Mutating a nanobody against an integrase from Mycobacterium

The target is integrase from Mycobacterium, possibly a single domain of it: MVLRNIIGRIALERGWELSLSSSVLQQYSKGDTTIKVRYLHTGAIWHAEWYRGGTRRDVGSQDPNKRDVVIAWLEE
The binder is a nanobody, numbered sequentially along its chain, and it starts as: QVQLQESGGGLVQPGGSLRLSCAASGFTDSINMVGWFRQAPGKEREFVAASIFVADKTNYADSVKGRFTISTDNAKNTVYLQMNSLNSGDTAVYYCAASLIMTSRYRRPEKYAYWGQGTQVTVSS
Everything below is computed, not measured: a structure prediction model supplies the poses and contacts, and its view of the interface, not a laboratory assay, decides how each candidate fares.

1. What happens when two lightly engaged binder residues change together? The first candidate carries Lys57Asn/Ser104Pro. Lys57, in the second binding loop (CDR2), only grazes the target's Arg9 and Leu12, and Ser104, in the third loop (CDR3), just brushes Leu12. Computed binding goes up, and both mutations enter the template. Asn57 now packs against Leu12, while Pro104 rests on Gly15, Trp16 and Glu17. One likely contribution is the removal of a positive charge beside the target's Arg9, though the pair cannot be split.

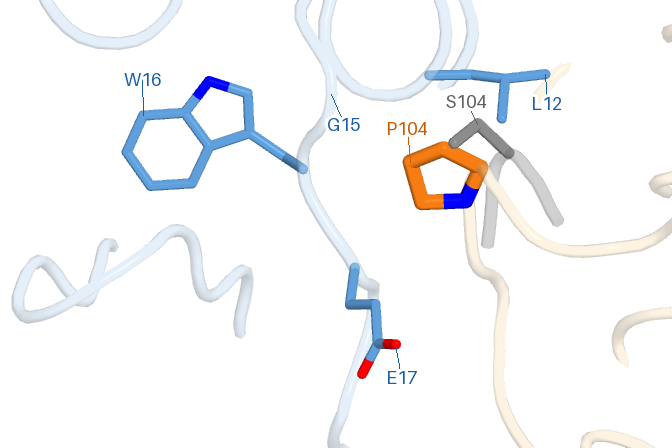
Close-up of Ser104Pro, with the old side chain in gray, the new one in orange and the target's Leu12, Gly15, Trp16 and Glu17 in blue. These views use one predicted model apiece and draw its polar contacts as dashes; a bond that most other predictions lack is treated as absent in the text.

2. Can charge be put to use on both loops? The candidate is Asn57Asp/Thr103Lys. In the template, Asn57 packs on the target's Leu12, and Thr103 in CDR3 both hydrogen-bonds to Glu17 and packs on it. Predicted affinity is lower, so the template stays. Asp57 does gain a salt bridge with Arg9, but it gives up Leu12, and Lys103 keeps only packing contact with Glu17. The lost Thr103 hydrogen bond may outweigh the new salt bridge, although Phe53 and Ala55 of the binder also lose contacts.

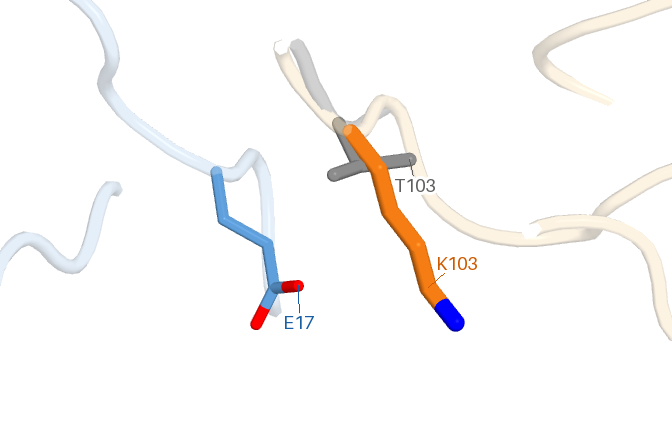
Close-up of Thr103Lys beside the target's Glu17.

3. How much side chain do positions 56 and 104 need, and of what kind? This candidate has Asp56Gly/Pro104Arg. Asp56, in CDR2, packs on the target's Asn5 while its backbone hydrogen-bonds to Arg9; Pro104 covers Gly15, Trp16 and Glu17. Computed binding drops sharply, and neither mutation is kept. Gly56 retains the backbone hydrogen bond but not the packing, and Arg104 lies on Leu12 and Gly15 without forming a salt bridge to Glu17. Glycine has no side chain to cover Asn5, which probably accounts for part of the loss.

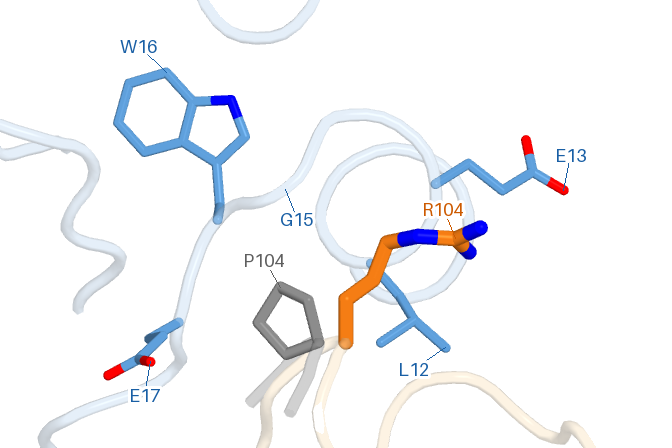
Close-up of Pro104Arg, with the target's Leu12, Glu13, Gly15, Trp16 and Glu17.

4. Would larger side chains find more to hold? Consider Val54Tyr/Met102Arg. Val54, in CDR2, packs on the target's Leu18 and makes a backbone hydrogen bond to Asn5. Met102, in CDR3, packs on Ala11, Leu12, Leu18 and Tyr28, and pairs backbone to backbone with Leu18. The predicted affinity is far lower, and the template is unchanged. The model cannot place either new residue with confidence, so there are no new contacts to interpret. A charged arginine is a poor replacement for methionine among such largely apolar neighbors, which may be part of the problem.

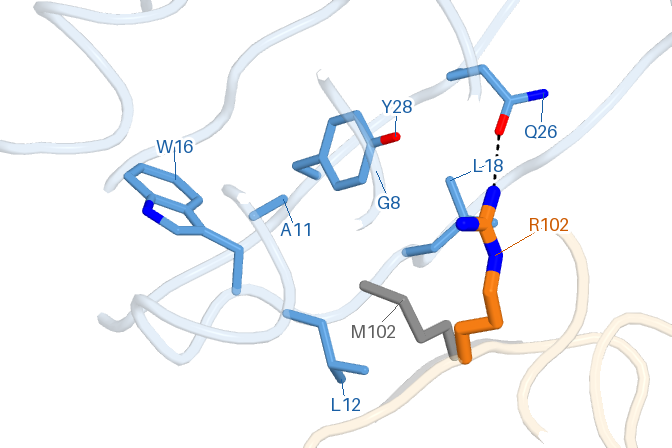
Close-up of Met102Arg, with the target's Gly8, Ala11, Leu12, Trp16, Leu18, Gln26 and Tyr28.

5. If lysine at 103 makes no salt bridge, what about arginine? The candidate is Phe53Ser/Thr103Arg. Phe53, in CDR2, offers a backbone hydrogen bond to the target's Asn5, and Thr103 hydrogen-bonds to Glu17 and packs on it. Computed binding goes down by a wide margin; the template carries on without these mutations. Arg103 does form a salt bridge with Glu17, while Ser53 merely skims Asn5. An attractive charge pair is evidently not enough to rescue this combination, and the contacts do not explain why the fall is so large.

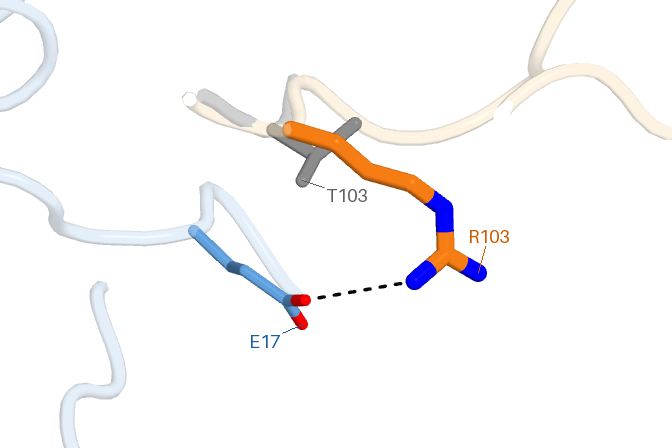
Close-up of Thr103Arg beside the target's Glu17.

6. What if both loops are trimmed? Here the mutations are Val54Gly/Pro104Ala. Val54 packs on the target's Leu18 and hydrogen-bonds through its backbone to Asn5; Pro104 sits against Gly15, Trp16 and Glu17. The result is a much lower predicted affinity, and the template remains in place. Gly54 only grazes Arg4, Asn5, Gly8 and Arg9, and Ala104 scarcely reaches Leu12. Met102 picks up Gly8, but other binder contacts to Asn5, Ala11 and Leu12 disappear. The simplest inference is that these smaller residues leave too much surface uncovered.

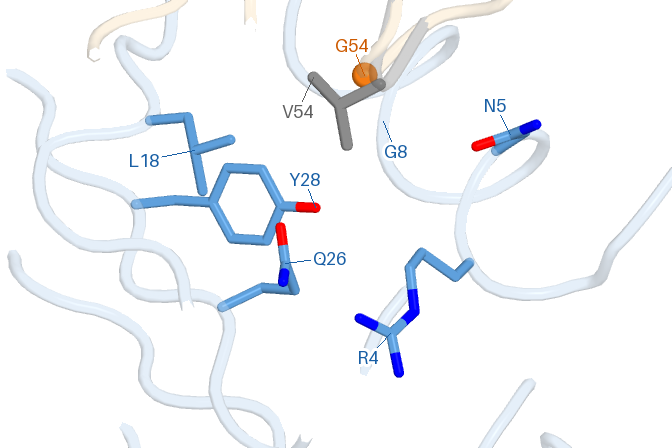
Close-up of Val54Gly, with the target's Arg4, Asn5, Gly8, Leu18, Gln26 and Tyr28.

7. Could polar residues at the rim give way to greasy ones? The candidate is Asn32Leu/Asp56Leu. Asn32, in the first binding loop (CDR1), barely meets the target's Leu18 and Ser21. Asp56 packs on Asn5 and makes its backbone hydrogen bond to Arg9. Predicted affinity is higher, and both leucines join the template. Leu32 packs firmly on Leu18 and Ser21; Leu56 keeps the contacts of Asp56 and adds Met1. Apolar side chains plausibly suit Leu18 and Met1 better. The binder's Lys111 also gains a salt bridge with Glu17, while a few contacts elsewhere are lost, including Pro104's packing on Glu17.

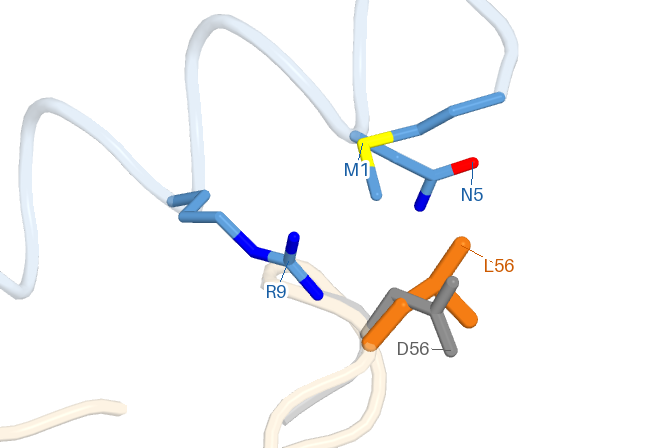
Close-up of Asp56Leu, with the target's Met1, Asn5 and Arg9.

8. Does the far end of CDR3 tolerate a different shape? This candidate combines Pro104Leu/Tyr106Thr. In the current template Pro104 packs on the target's Gly15, and Tyr106 lies against Leu12. Computed binding falls steeply, so the template is kept. Neither new side chain has a reliable position in the model. Threonine lacks the broad aromatic ring that tyrosine sets against Leu12, which could matter, but the leucine at 104 may be equally at fault.

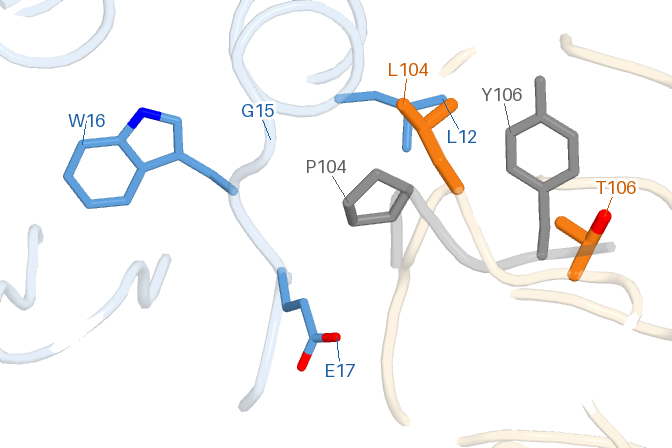
Close-up of Pro104Leu/Tyr106Thr, with the target's Leu12, Gly15, Trp16 and Glu17.

9. Can an aromatic ring stand in for Met102? The mutations are Met102Phe/Tyr106Asn. Met102 packs on the target's Leu12, Leu18 and Tyr28 and holds its backbone pairing with Leu18; Tyr106 packs on Leu12. The candidate's predicted affinity is far lower than the template's, and neither change is adopted. Both residues lack a confident placement. Phenylalanine is apolar like methionine but more rigid, so it may not fit the same space; the loss of the Tyr106 ring is a second possible cause.

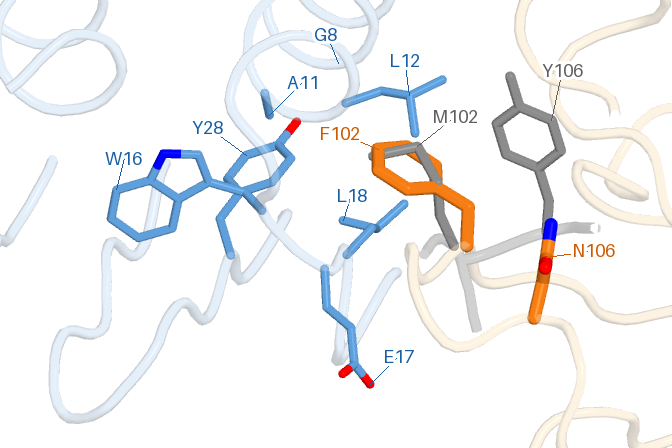
Close-up of Met102Phe/Tyr106Asn, with the target's Gly8, Ala11, Leu12, Trp16, Glu17, Leu18 and Tyr28.

10. What of a branched residue at 104 and an acid at 106? The candidate is Pro104Ile/Tyr106Glu, replacing the proline that packs on the target's Gly15 and the tyrosine that packs on Leu12. Computed binding again goes down heavily, and the template is untouched. The model gives no dependable pose for Ile104 or Glu106. A charged glutamate is an unlikely partner for the apolar Leu12, though the contribution of each mutation stays unknown.

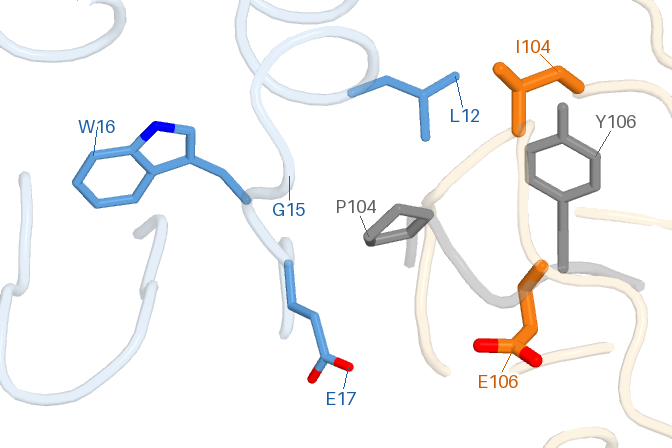
Pro104Ile/Tyr106Glu laid onto the earlier design's pose, with the target's Leu12, Gly15, Trp16 and Glu17.

11. Is the lysine originally at position 57 welcome in the changed surroundings? It returns here in Asn57Lys/Pro104Met. Asn57 packs on the target's Leu12, and Pro104 on Gly15. Predicted affinity is lower, and the template keeps its asparagine and proline. Lys57 only skirts Arg9 and Leu12, and Met104 makes equally light contact with Leu12 and Gly15. Ile52 and Tyr106 of the binder also lose their hold on Leu12, and Lys111 loses its salt bridge with Glu17. Bringing a positive charge back near Arg9 is a plausible part of the cost.

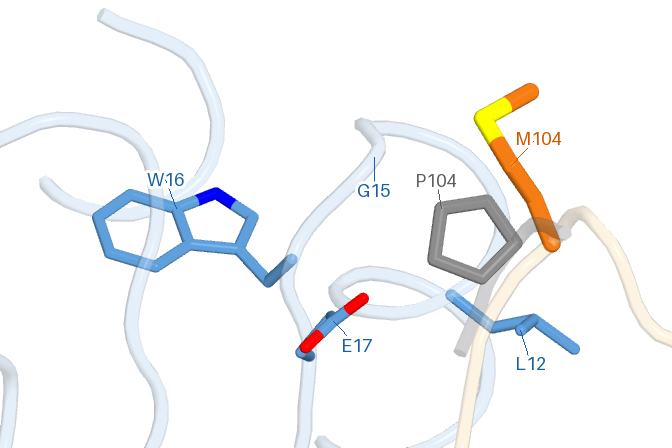
Close-up of Pro104Met, with the target's Leu12, Gly15, Trp16 and Glu17.

12. How much of the middle of CDR2 is side chain, and how much backbone? Ala55Gly/Leu56Gly tests both. Ala55 packs on the target's Arg9 and Leu12, and Leu56 on Met1 and Asn5; each also makes a backbone hydrogen bond to Arg9. Computed binding is far weaker, and the mutations are dropped. Gly55 keeps its hydrogen bond, but Gly56 hardly meets Arg9, and neighboring Val54 loses its bond to Asn5. Glycine removes packing and makes a loop more flexible, so both effects may contribute.

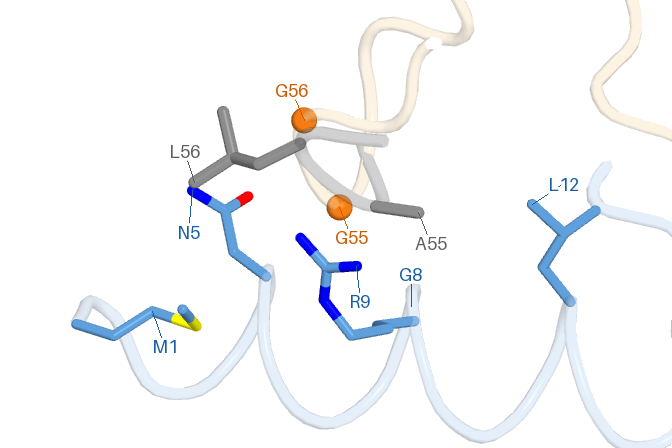
Close-up of Ala55Gly/Leu56Gly, with the target's Met1, Asn5, Gly8, Arg9 and Leu12.

13. Are very conservative swaps harmless in CDR3? Take Leu100Val/Met102Leu. Leu100 only brushes the target's Leu18 and Ser19, whereas Met102 packs on Leu12, Leu18 and Tyr28 and pairs with Leu18 through the backbone. The predicted affinity is much lower, and the template does not change. Leu102 preserves the backbone pairing and its contacts with Leu12 and Leu18 but loses Tyr28; Val100 has no steady contact. Leucine is shorter in reach than methionine, which may explain the lost Tyr28 contact, but the visible changes look small for so large a drop.

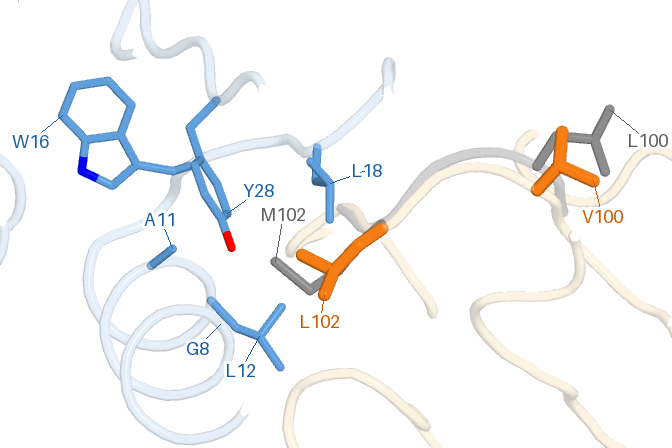
Close-up of Met102Leu/Leu100Val, with the target's Gly8, Ala11, Leu12, Trp16, Leu18 and Tyr28.

14. Would slightly bulkier residues fill CDR2 better? The candidate is Ala55Thr/Asn57Val. Ala55 packs on the target's Arg9 and Leu12 and hydrogen-bonds through its backbone to Arg9; Asn57 packs on Leu12. Computed binding goes down, and the template stands. Thr55 gains packing on Gly8 but loses the backbone hydrogen bond, and Val57 moves its packing from Leu12 to Arg9. The extra bulk at 55 may disturb the backbone contact. Leu56 also loses Met1, and Lys111 its salt bridge.

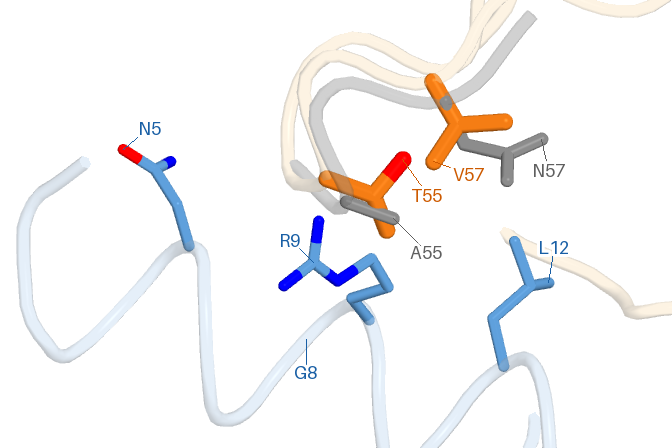
Close-up of Ala55Thr/Asn57Val, with the target's Asn5, Gly8, Arg9 and Leu12.

15. What if an aromatic residue shifts one place along CDR2? In Ile52Phe/Phe53Leu, the template's Ile52 packs on the target's Leu12, and Phe53 just touches Asn5. Predicted affinity is higher, and both mutations are carried forward. Phe52 keeps the packing on Leu12, and Leu53 still only touches Asn5. Elsewhere Ile101 gains packing on Glu17 and Met102 on Gly8, while Asn57 and Tyr106 lose theirs on Leu12 and Lys111 loses its salt bridge. A larger apolar surface facing Leu12 may help, but the mixed contacts do not settle it.

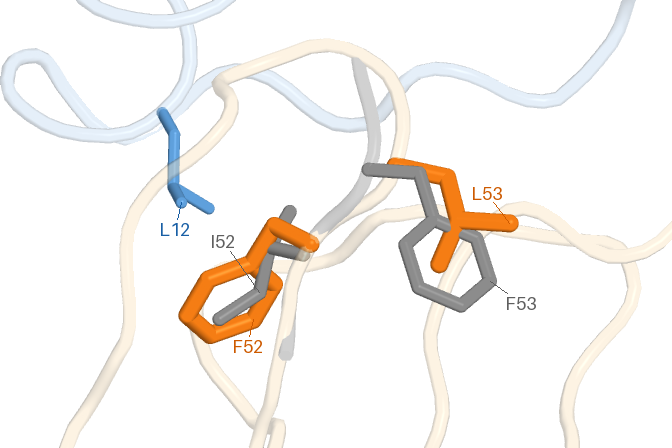
Close-up of Ile52Phe/Phe53Leu beside the target's Leu12.

16. Can the patch around the target's Leu18 take something larger at 32 and something more polar at 54? The candidate is Leu32Trp/Val54Thr. Leu32 packs on Leu18 and Ser21; Val54 packs on Leu18 and hydrogen-bonds through its backbone to Asn5. Computed binding collapses, and the template is retained. Neither replacement is placed confidently. Tryptophan may simply be too bulky here, and threonine puts a polar group where valine is fully apolar, but the two cannot be separated.

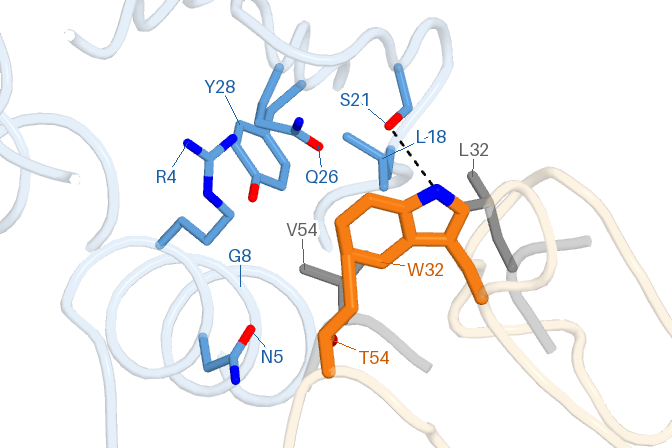
Close-up of Leu32Trp/Val54Thr, with the target's Arg4, Asn5, Gly8, Leu18, Ser21, Gln26 and Tyr28.

17. And rings that also carry polar groups? Leu32His/Met102Tyr replaces the leucine on the target's Leu18 and Ser21, together with the methionine that packs on Gly8, Leu12 and Leu18 and pairs with Leu18's backbone. The predicted affinity is far lower; the template stays put. Once more the model offers no trustworthy position for either residue. Both replacements bring polarity to largely apolar contacts, a reasonable but unproven explanation.

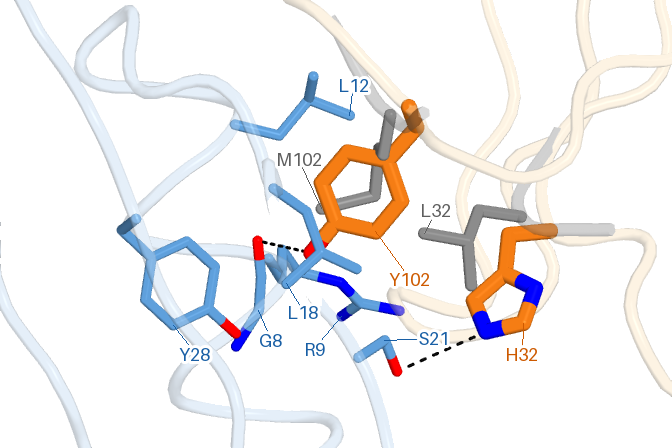
Close-up of Met102Tyr/Leu32His, with the target's Gly8, Arg9, Leu12, Leu18, Ser21 and Tyr28.

18. Does the aspartate originally at 56 work beside a new aromatic? The candidate is Leu56Asp/Asn57Phe. Leu56 packs on the target's Met1 and Asn5 with a backbone hydrogen bond to Arg9, and Asn57 lightly touches Arg9 and Leu12. Computed binding goes down greatly, and the template is not altered. Asp56 still packs on Met1 and Asn5 and now pairs with Asn5 through the backbone; Phe57 packs on Arg9 and Leu12. Yet Val54 and Ala55 lose their backbone hydrogen bonds to Asn5 and Arg9. Bulky Phe57 may shift the loop, costing more than its own packing returns.

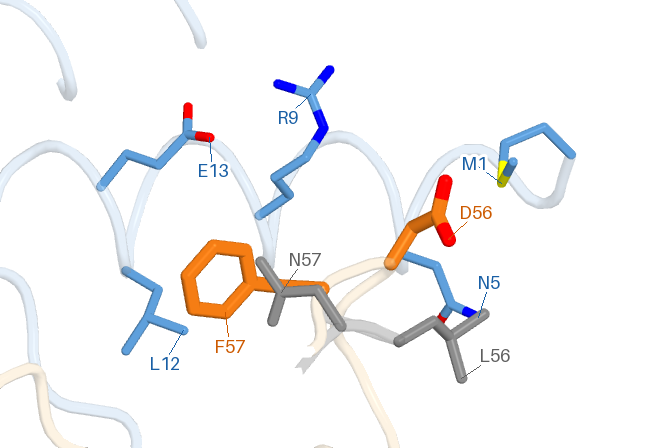
Close-up of Leu56Asp/Asn57Phe, with the target's Met1, Asn5, Arg9, Leu12 and Glu13.

The overall best is therefore the template formed with Ile52Phe/Phe53Leu, which also carries Asn32Leu, Asp56Leu, Lys57Asn and Ser104Pro. Its predicted affinity is far higher than that of the starting nanobody: QVQLQESGGGLVQPGGSLRLSCAASGFTDSILMVGWFRQAPGKEREFVAASFLVALNTNYADSVKGRFTISTDNAKNTVYLQMNSLNSGDTAVYYCAASLIMTPRYRRPEKYAYWGQGTQVTVSS

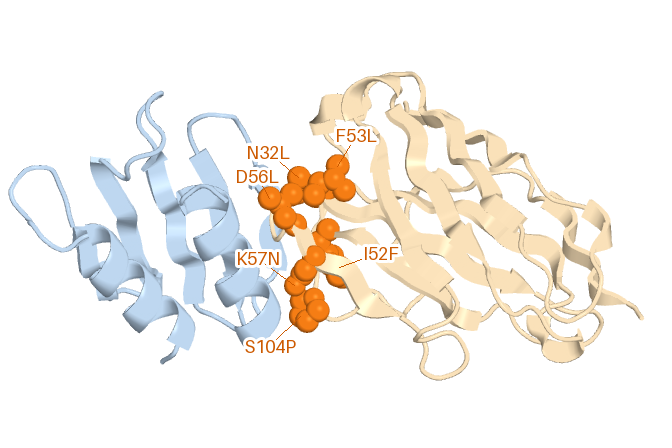
The whole final complex, with the target in pale blue, the binder in pale orange and the side chains that differ from the start as orange spheres.

What does this target want from a binder? The predictions favor an apolar core around its Leu12 and Leu18, with Met102 at the center: arginine, phenylalanine, leucine and tyrosine there all come with large losses. Val54 and Leu32 support the Leu18 side, and every replacement tried for either fares far worse. In CDR2, the predictions favor a small Ala55, which keeps its backbone bond to Arg9, an apolar Leu56 over Met1 and Asn5, and an uncharged, modest Asn57. Phe52 facing Leu12 looks useful, with less certainty.

In CDR3, they favor Thr103 at Glu17, Pro104 near Gly15 and the aromatic Tyr106. A salt bridge alone is a poor guide: candidates that gain one at 57 or 103 still lose. Things to avoid are glycine in the middle of CDR2, charge or extra bulk at 102, and substitutes for Pro104. Because mutations always arrive in pairs, these are patterns across candidates, not isolated effects, and only experiments can show whether any of these designs binds.